# Recognizing a bacterial anti-sigma factor antagonist with a nanobody

A surface that mixes nonpolar side chains with arginines poses a double problem. A binder must shield the nonpolar parts from water while accommodating charged groups that are costly to bury. The site considered here, on a bacterial anti-sigma factor antagonist, is such a surface, formed by helices and an adjoining loop.

Target sequence: MELNTNLENDVLIIEIIGHLDTVTAPVYEKKMLELMADNQLFAADCSQLDYVSSSGLRVLLMTLKTITNKGGKFILYGLQEPVLEVFKICRFDNLFSIVADKEAALQQIND

Starting nanobody (VHH): EVQLVESGGGVVQPGGSLRLSCVASRITEDVLAMAWYRQTPGNQRDWLATITFDGSTEYADSVKGRFTVSRDNAKNTVYLQMNSLRPEDTALYYCRDKLDNYWGQGTLVTVSS

Folding the sequences together gives this model.
Amino acid sequence: MELNTNLENDVLIIEIIGHLDTVTAPVYEKKMLELMADNQLFAADCSQLDYVSSSGLRVLLMTLKTITNKGGKFILYGLQEPVLEVFKICRFDNLFSIVADKEAALQQIND
Amino acid sequence: EVQLVESGGGVVQPGGSLRLSCVASRITEDVLAMAWYRQTPGNQRDWLATITFDGSTEYADSVKGRFTVSRDNAKNTVYLQMNSLRPEDTALYYCRDKLDNYWGQGTLVTVSS
Repeated sequence: MELNTNLENDVLIIEIIGHLDTVTAPVYEKKMLELMADNQLFAADCSQLDYVSSSGLRVLLMTLKTITNKGGKFILYGLQEPVLEVFKICRFDNLFSIVADKEAALQQIND
Repeated sequence: EVQLVESGGGVVQPGGSLRLSCVASRITEDVLAMAWYRQTPGNQRDWLATITFDGSTEYADSVKGRFTVSRDNAKNTVYLQMNSLRPEDTALYYCRDKLDNYWGQGTLVTVSS
């Protein structure tokens, strides 16, 4: 798993690449805790996120709760169908803000 | 590894009530989606109800209004309250962790006069 960052218009774009599972979830969590210290607005590019386990879902939920508790926003875009199906099992598709692409994510953050 | 243990099954007369319990080896907030199923001899397991981490519930039409699923996070337990039981509710009842696909061993419910 790779996690790349790029700042655009005060929104931190987080590119999540590969698998978010039991092995990689701790790495994701540590990095996100560091980024959340200095940023409040996040857009996660999930277009190269190929697999999410229950451990992956739990750290995504922790990210959402932590960001929201600080008054920030966490928006996902580009979810692939297999990953979206896993989100639906937990009703995460109704919990997270999920949009089609980066432009939609940036627009929704400015609303 | 998550272990699921169902309990609370037994023999009850028609119109009666039972409460089933499913205890997970981890705290229930770590189990994001839990479901109840039942199985009669010669048939596949039928889905009955699901409860998610936020307490949201969903029910099969066959049990809507009679069965209620709930959770107690302090006890790592999910419940199935079954009211107005009928002979056709006689089955082996299972809980399932839907994300990690763990099943309990089942608890038998018999509705008979």

All structures and all shifts in binding described here come from computation, and none from experiment. Residues are numbered sequentially along each chain, without an antibody numbering scheme. Each variant is built on, and compared with, the best design so far, called the reference. Changes always refer to the binder, whose contact loops are CDR1, CDR2 and CDR3.

## The helix bearing Arg58 and Leu61

Arg26Asp reverses a charge in CDR1, where Arg26 lies near the target's similarly charged Arg58. The modelled interface is plausibly about as stable as before, and the reference stands. Asp26 makes no lasting contact with the target, which suggests that this position is too peripheral for its charge to matter much.

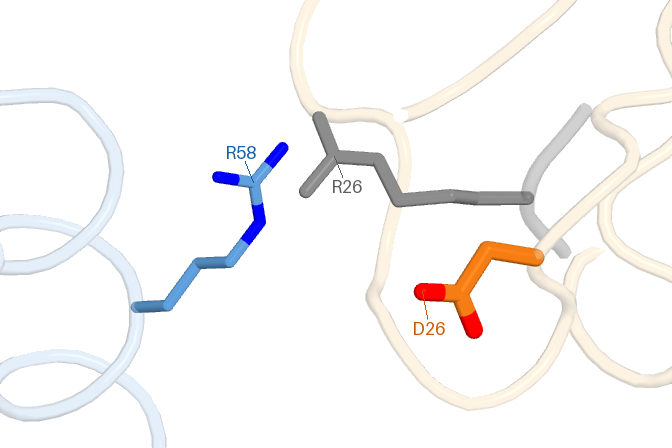
Arg26Asp is shown with target Arg58, with the old side chain in gray, the new one in orange and the target in blue. Each close-up shows one of several predicted models, with close polar atoms joined by dashes; the text counts only contacts that most of the models share.

Phe53Ile replaces a CDR2 ring that rests against the target's Leu61, Phe92 and Leu95. The variant is predicted to associate more readily and becomes the reference. Ile53 keeps only the contact with Leu61, so the contacts do not explain the gain. A smaller aliphatic side chain may simply be easier to accommodate.

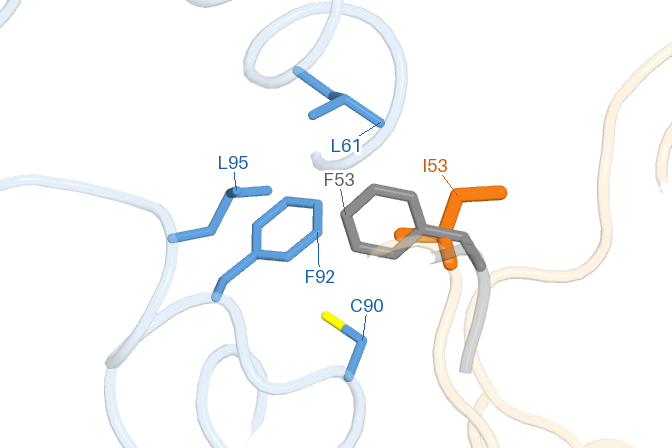
Phe53Ile is shown with target Leu61, Cys90, Phe92 and Leu95.

Glu29Phe alters a CDR1 residue that lies along the target's Arg58 and forms a salt bridge with it. Against the reference, it likely wins on predicted binding, and it is carried forward. Phe29 still lies against Arg58, without the salt bridge. An exposed ion pair often yields little because both partners must shed water, whereas a ring can cover the arginine's aliphatic stem or flat guanidinium group, which may be the better bargain here.

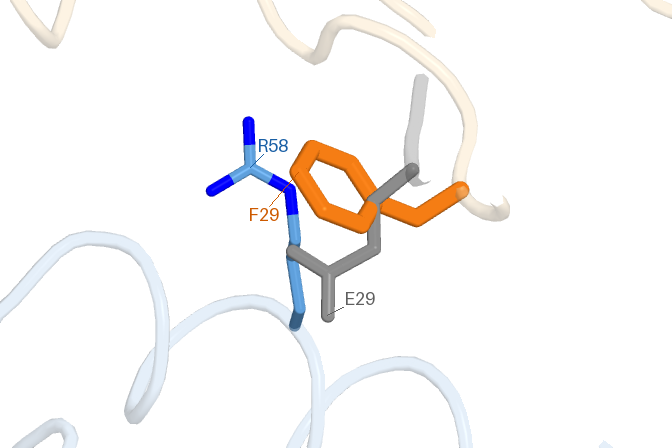
Glu29Phe is shown with target Arg58.

## CDR2 and the loop at Arg91

Thr52Val exchanges a hydroxyl for a methyl group in a residue that touches the target's Cys90 and Arg91. The computed interface is plausibly less stable, and the change is set aside. Val52 keeps both contacts and binder Thr57 gains a backbone hydrogen bond to Arg91, but binder Asp54 loses touch with target Leu95. A shift of the loop may be responsible, although the contacts leave the cause unclear.

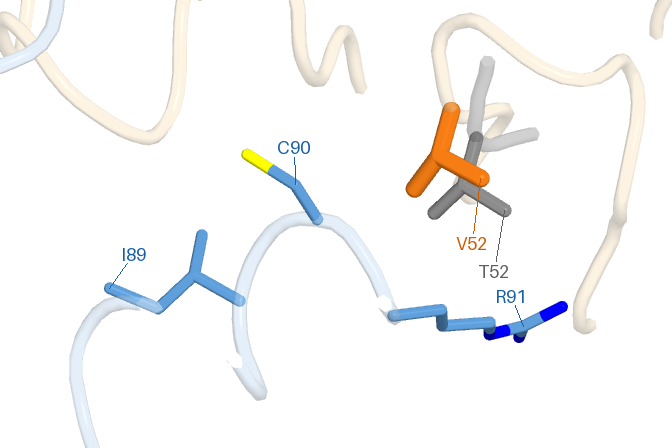
Thr52Val is shown with target Ile89, Cys90 and Arg91.

The next variant is Val31Ile + Thr52Val + Asp54Tyr. In the reference, Val31 grazes the target's Arg58, Thr52 meets Cys90 and Arg91, and Asp54 lies against Leu95. The variant is expected to associate more readily, and all three changes enter the reference.

Ile31 remains marginal, and Val52 touches only Cys90. Tyr54 lies against Arg91 and Leu95 and forms a hydrogen bond to the Arg91 backbone. Elsewhere in the binder, Ser56 gains hydrogen bonds to Arg91, one through the backbone, Ile53 settles against Leu61, and Leu32 leaves Cys90. A tyrosine plausibly suits this partly nonpolar spot better than a carboxylate, but its share is not isolated. Val52, unfavorable alone, is at least tolerated in this company.

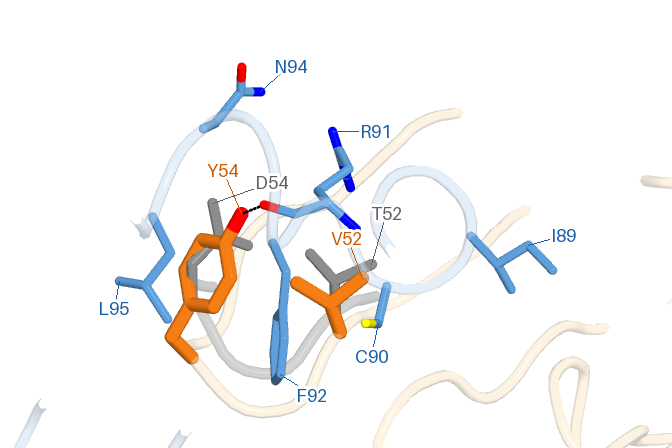
Asp54Tyr and Thr52Val are shown with target Ile89, Cys90, Arg91, Phe92, Asn94 and Leu95.

## CDR1 across the helical face

Leu32Ile rearranges a side chain that nestles among the target's Leu57, Arg58 and Phe92. Against the reference, it likely loses heavily on predicted binding and is dropped. The variant cannot be placed reliably on the target, so its contacts are unknown. Isoleucine has the same volume as leucine but branches next to the backbone, which suggests that this position demands a particular shape as well as hydrophobicity.

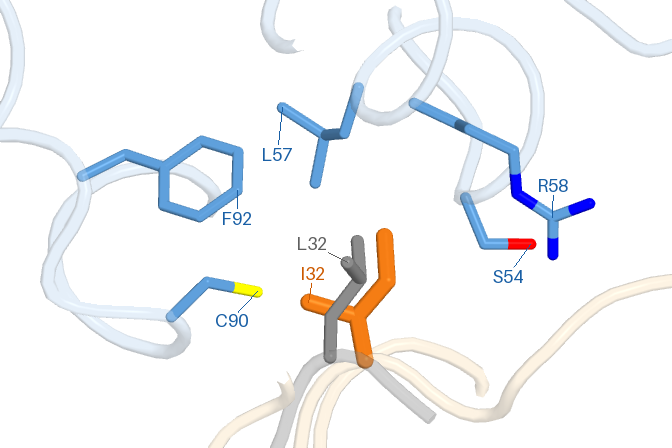
Leu32Ile is shown with target Ser54, Leu57, Arg58, Cys90 and Phe92.

Phe29Glu restores the original acid in place of the ring lying against the target's Arg58. The modelled interface is plausibly less stable, so Phe29 stays. The salt bridge returns, and binder Leu32 and Val52 regain Cys90 and Arg91 respectively, while Ile53 loses Leu61 and Ser56 loses its backbone hydrogen bond to Arg91. The preference for the ring over the ion pair thus holds in a second background.

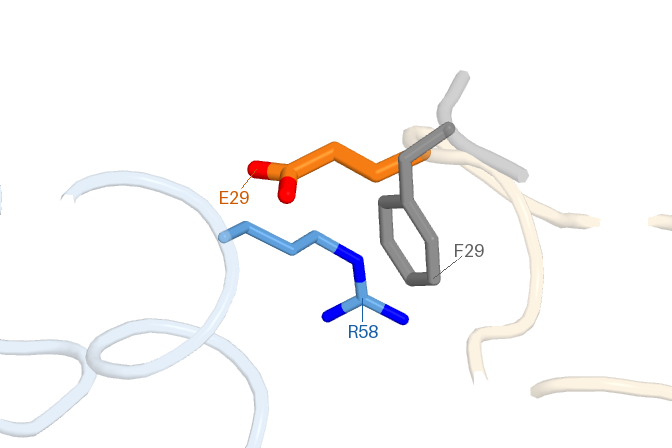
Phe29Glu is shown with target Arg58.

## From the helices to the loop

Val52Thr + Ser56Asn + Lys98Glu spans CDR2 and CDR3. Val52 touches the target's Cys90, Ser56 forms hydrogen bonds to Arg91, and Lys98 brushes Ile89. The variant is predicted to associate far less readily and is discarded. No dependable binding geometry emerges. Threonine served at position 52 in earlier designs, so suspicion falls more on the larger side chain at 56 or the charge reversal at 98, but the effects cannot be separated.

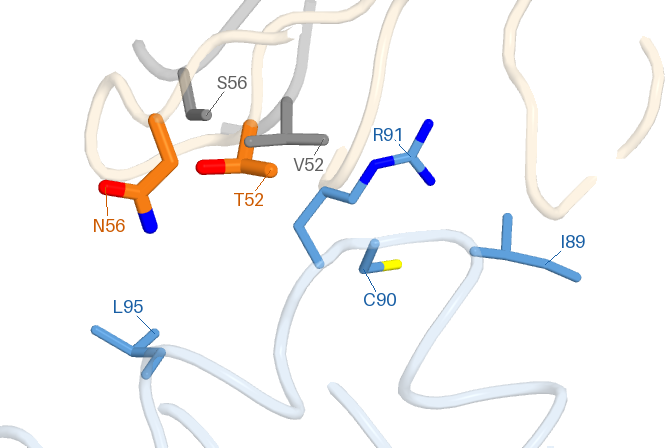
Val52Thr and Ser56Asn are shown with target Ile89, Cys90, Arg91 and Leu95.

Leu32Ile + Ile53Met alters the leucine seated among the target's Leu57, Arg58 and Phe92, and the isoleucine against Leu61. The pair likely loses by a wide margin on predicted binding, and the reference is unchanged. The complex has no trustworthy arrangement. Since Leu32Ile does this alone, the result shows only that Met53 fails to rescue it.

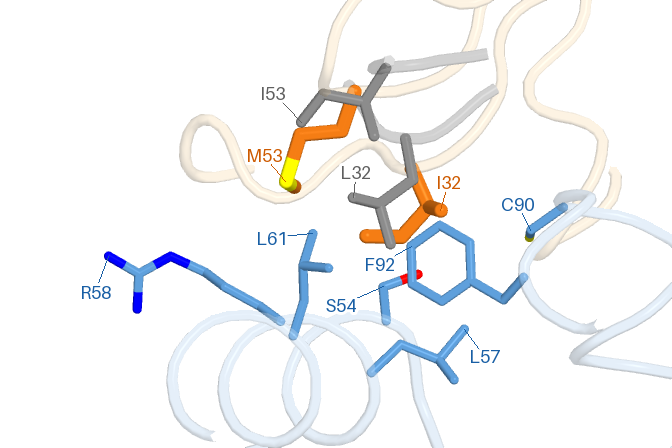
Leu32Ile + Ile53Met is shown with target Ser54, Leu57, Arg58, Leu61, Cys90 and Phe92.

Leu32Ile + Thr57Glu pairs the same leucine change with one at binder Thr57, which makes a backbone hydrogen bond to the target's Arg91. The computed interface is plausibly much less stable, and neither change is kept. Again the binder finds no convincing placement. A glutamate might in principle attract Arg91, but any such effect is masked by Ile32.

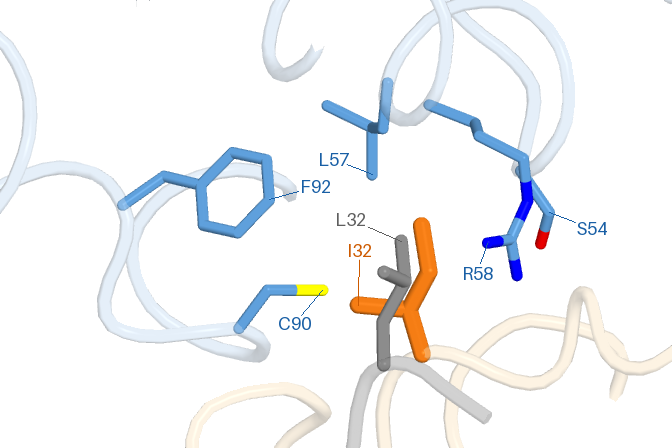
Leu32Ile is shown with target Ser54, Leu57, Arg58, Cys90 and Phe92.

Thr57Tyr + Asp100His changes two polar contacts: the binder's Thr57 has its backbone bond to target Arg91, and Asp100 in CDR3 forms a hydrogen bond to target Ser54. The variant is expected to associate much less readily and is rejected. Its position on the target is too uncertain for contacts to be read. Either ring could crowd its surroundings, and histidine also removes a negative charge, but neither change can be singled out.

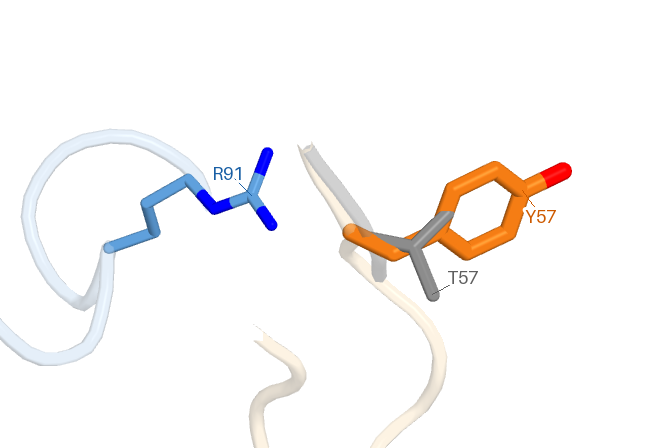
Thr57Tyr is shown with target Arg91, with the variant laid onto the earlier design's pose.

Asp30Asn + Ile53Val makes two conservative changes. Asp30 has a backbone hydrogen bond to the target's Arg58, and Ile53 rests against Leu61. The pair likely wins on predicted binding and becomes the reference. Asn30 preserves the backbone bond, which needs no side-chain charge, and Val53 only skims Leu61 and Phe92. Binder Val52 regains Arg91, while Ser56 gives up its backbone bond to that residue. The gain fits the idea that position 53 prefers less bulk, although the neutral residue at 30 could equally account for it.

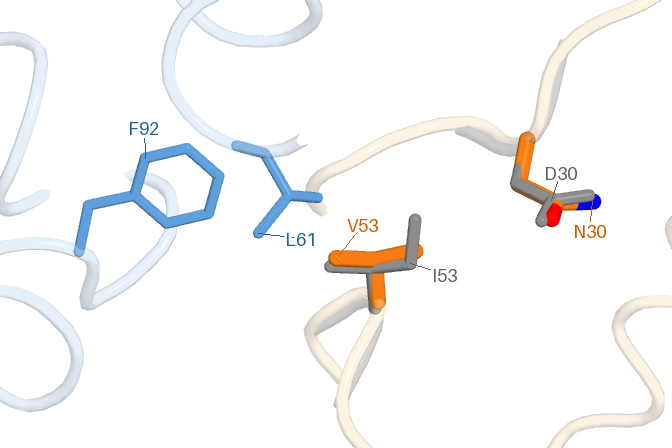
Asp30Asn + Ile53Val is shown with target Leu61 and Phe92.

## The nonpolar center and its polar margins

Leu32Tyr + Ala33Val enlarges two neighbors. Leu32 meets the target's Leu57, Arg58 and Phe92, while Ala33 sits against Ile89 and Cys90. The modelled interface is plausibly far less stable, and both changes are dropped. No credible complex is obtained. Overfilling of a closely fitted region is a reasonable inference, though either change could be responsible.

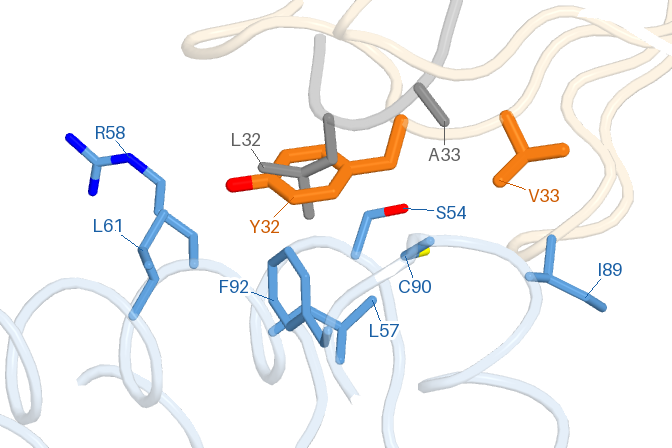
Leu32Tyr + Ala33Val is shown with target Ser54, Leu57, Arg58, Leu61, Ile89, Cys90 and Phe92.

Phe29Glu + Tyr54Phe involves both target arginines. Phe29 covers Arg58, while Tyr54 lies against Arg91, Phe92 and Leu95 and bonds to the Arg91 backbone. The variant is predicted to associate less readily and is not retained. Glu29 touches Arg58, this time without a salt bridge, and binder Leu32 reaches target Ser54. Phe54 keeps the nonpolar contacts but lacks the hydrogen bond. Because Phe29Glu is unfavorable by itself, the worth of the tyrosine hydroxyl remains uncertain.

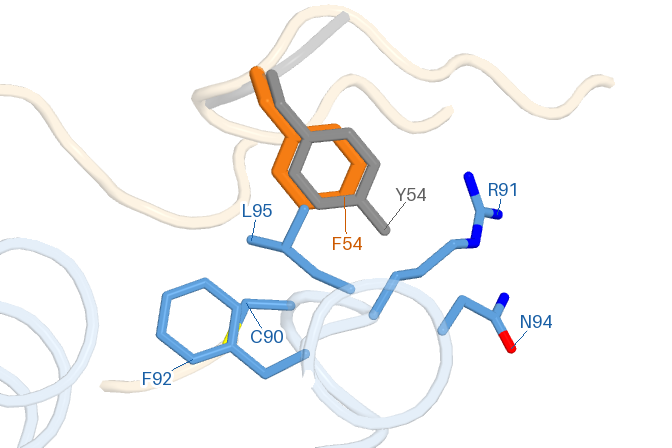
Tyr54Phe is shown with target Cys90, Arg91, Phe92, Asn94 and Leu95.

Leu32Gly removes the side chain that fills the space by the target's Leu57, Arg58 and Phe92. Against the reference, it likely loses badly on predicted binding, so leucine remains. The variant settles into no reliable orientation. Glycine would leave a gap and loosen the loop, and together with the isoleucine result this suggests that both the volume and the shape of leucine matter.

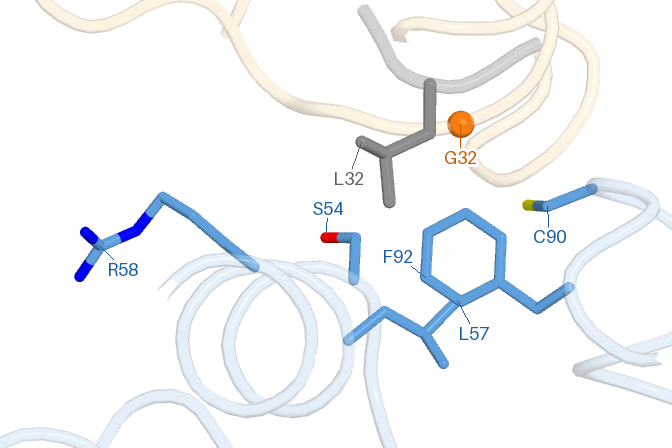
Leu32Gly is shown with target Ser54, Leu57, Arg58, Cys90 and Phe92.

Asp100Asn neutralizes the CDR3 carboxylate that forms a hydrogen bond to the target's Ser54. The computed interface is plausibly less stable, and aspartate is kept. Asn100 makes only glancing contact with the serine, although binder Leu32 picks up Cys90. A carboxylate accepts hydrogen bonds more strongly than an amide, which probably explains why a residue of nearly the same shape falls short.

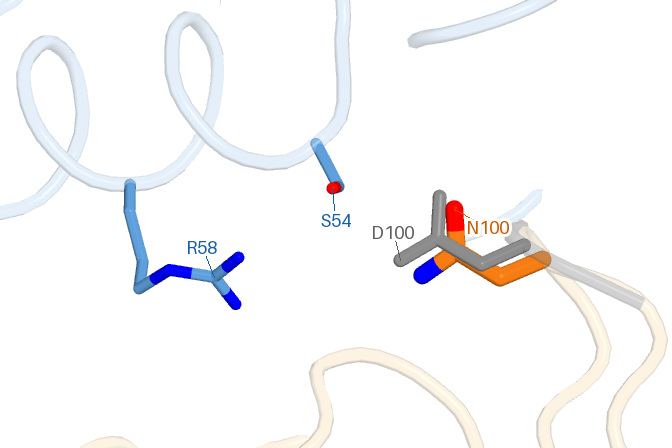
Asp100Asn is shown with target Ser54 and Arg58.

Tyr54Ser + Lys98Leu replaces the ring that covers the target's Arg91, Phe92 and Leu95 and bonds to the Arg91 backbone, along with the lysine that brushes Ile89. The variant is expected to associate less readily, and the reference holds. Leu98 makes fuller contact with Ile89, but the binder's new Ser54 has no persistent partner, and its Ser56 loses the hydrogen bond to Arg91. Loss of the ring probably outweighs anything leucine adds, though neither change is tested alone.

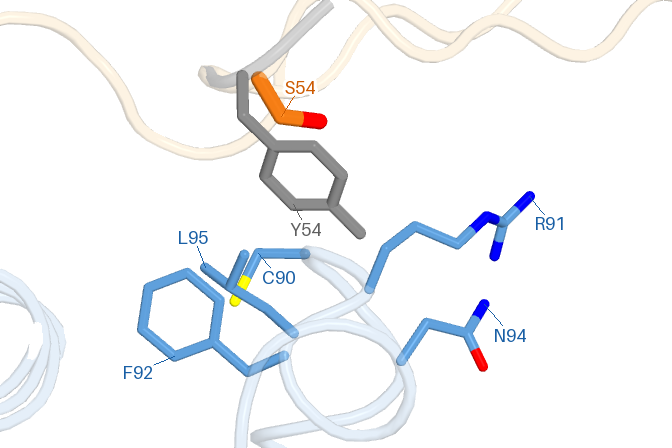
Tyr54Ser is shown with target Cys90, Arg91, Phe92, Asn94 and Leu95.

## The assembled interface

The best design overall is the reference established by Asp30Asn + Ile53Val. Relative to the start, it carries Glu29Phe + Asp30Asn + Val31Ile + Thr52Val + Phe53Val + Asp54Tyr. It is predicted to bind far better than the starting nanobody, and its interface is modelled with confidence.

Final sequence: EVQLVESGGGVVQPGGSLRLSCVASRITFNILAMAWYRQTPGNQRDWLATIVVYGSTEYADSVKGRFTVSRDNAKNTVYLQMNSLRPEDTALYYCRDKLDNYWGQGTLVTVSS

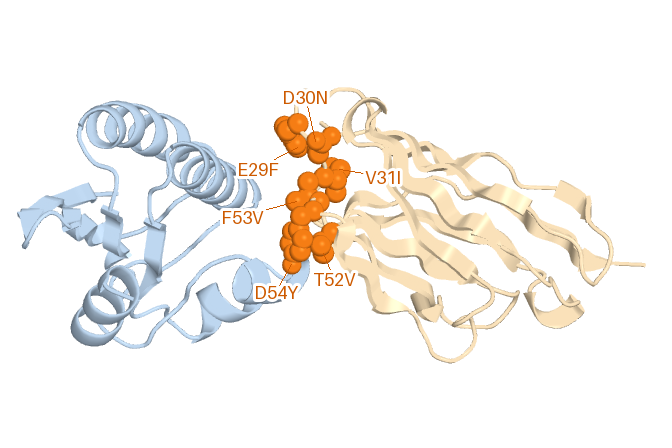
The final complex is shown with the target in pale blue, the binder in pale orange and the side chains that differ from the start as orange spheres.

## What the target asks of a binder

The predictions favor a closely fitted nonpolar center. Binder Leu32 belongs against the target's Leu57, Arg58 and Phe92, with a small Ala33 beside Ile89 and Cys90. Leu99, never varied, adds contact with target Ser54, Leu57, Ile89 and Cys90. Position 53 fares well with a modest aliphatic side chain.

At the target's arginines, the predictions favor aromatic cover and neutral hydrogen bonds. Binder Phe29 and the backbone of Asn30 engage Arg58. Tyr54 spans Arg91, Phe92 and Leu95, supported by hydrogen bonds to Arg91 from Ser56 and the Thr57 backbone, with Val52 alongside. The clearest case for an acid is Asp100, opposite the target's Ser54.

The changes to avoid are reshaping or removing Leu32, returning to glutamate at 29 and neutralizing Asp100. Extra bulk at 33, 56 or 57, a small residue at 54 and an acid at 98 are also suspect, although that evidence comes only from combined changes.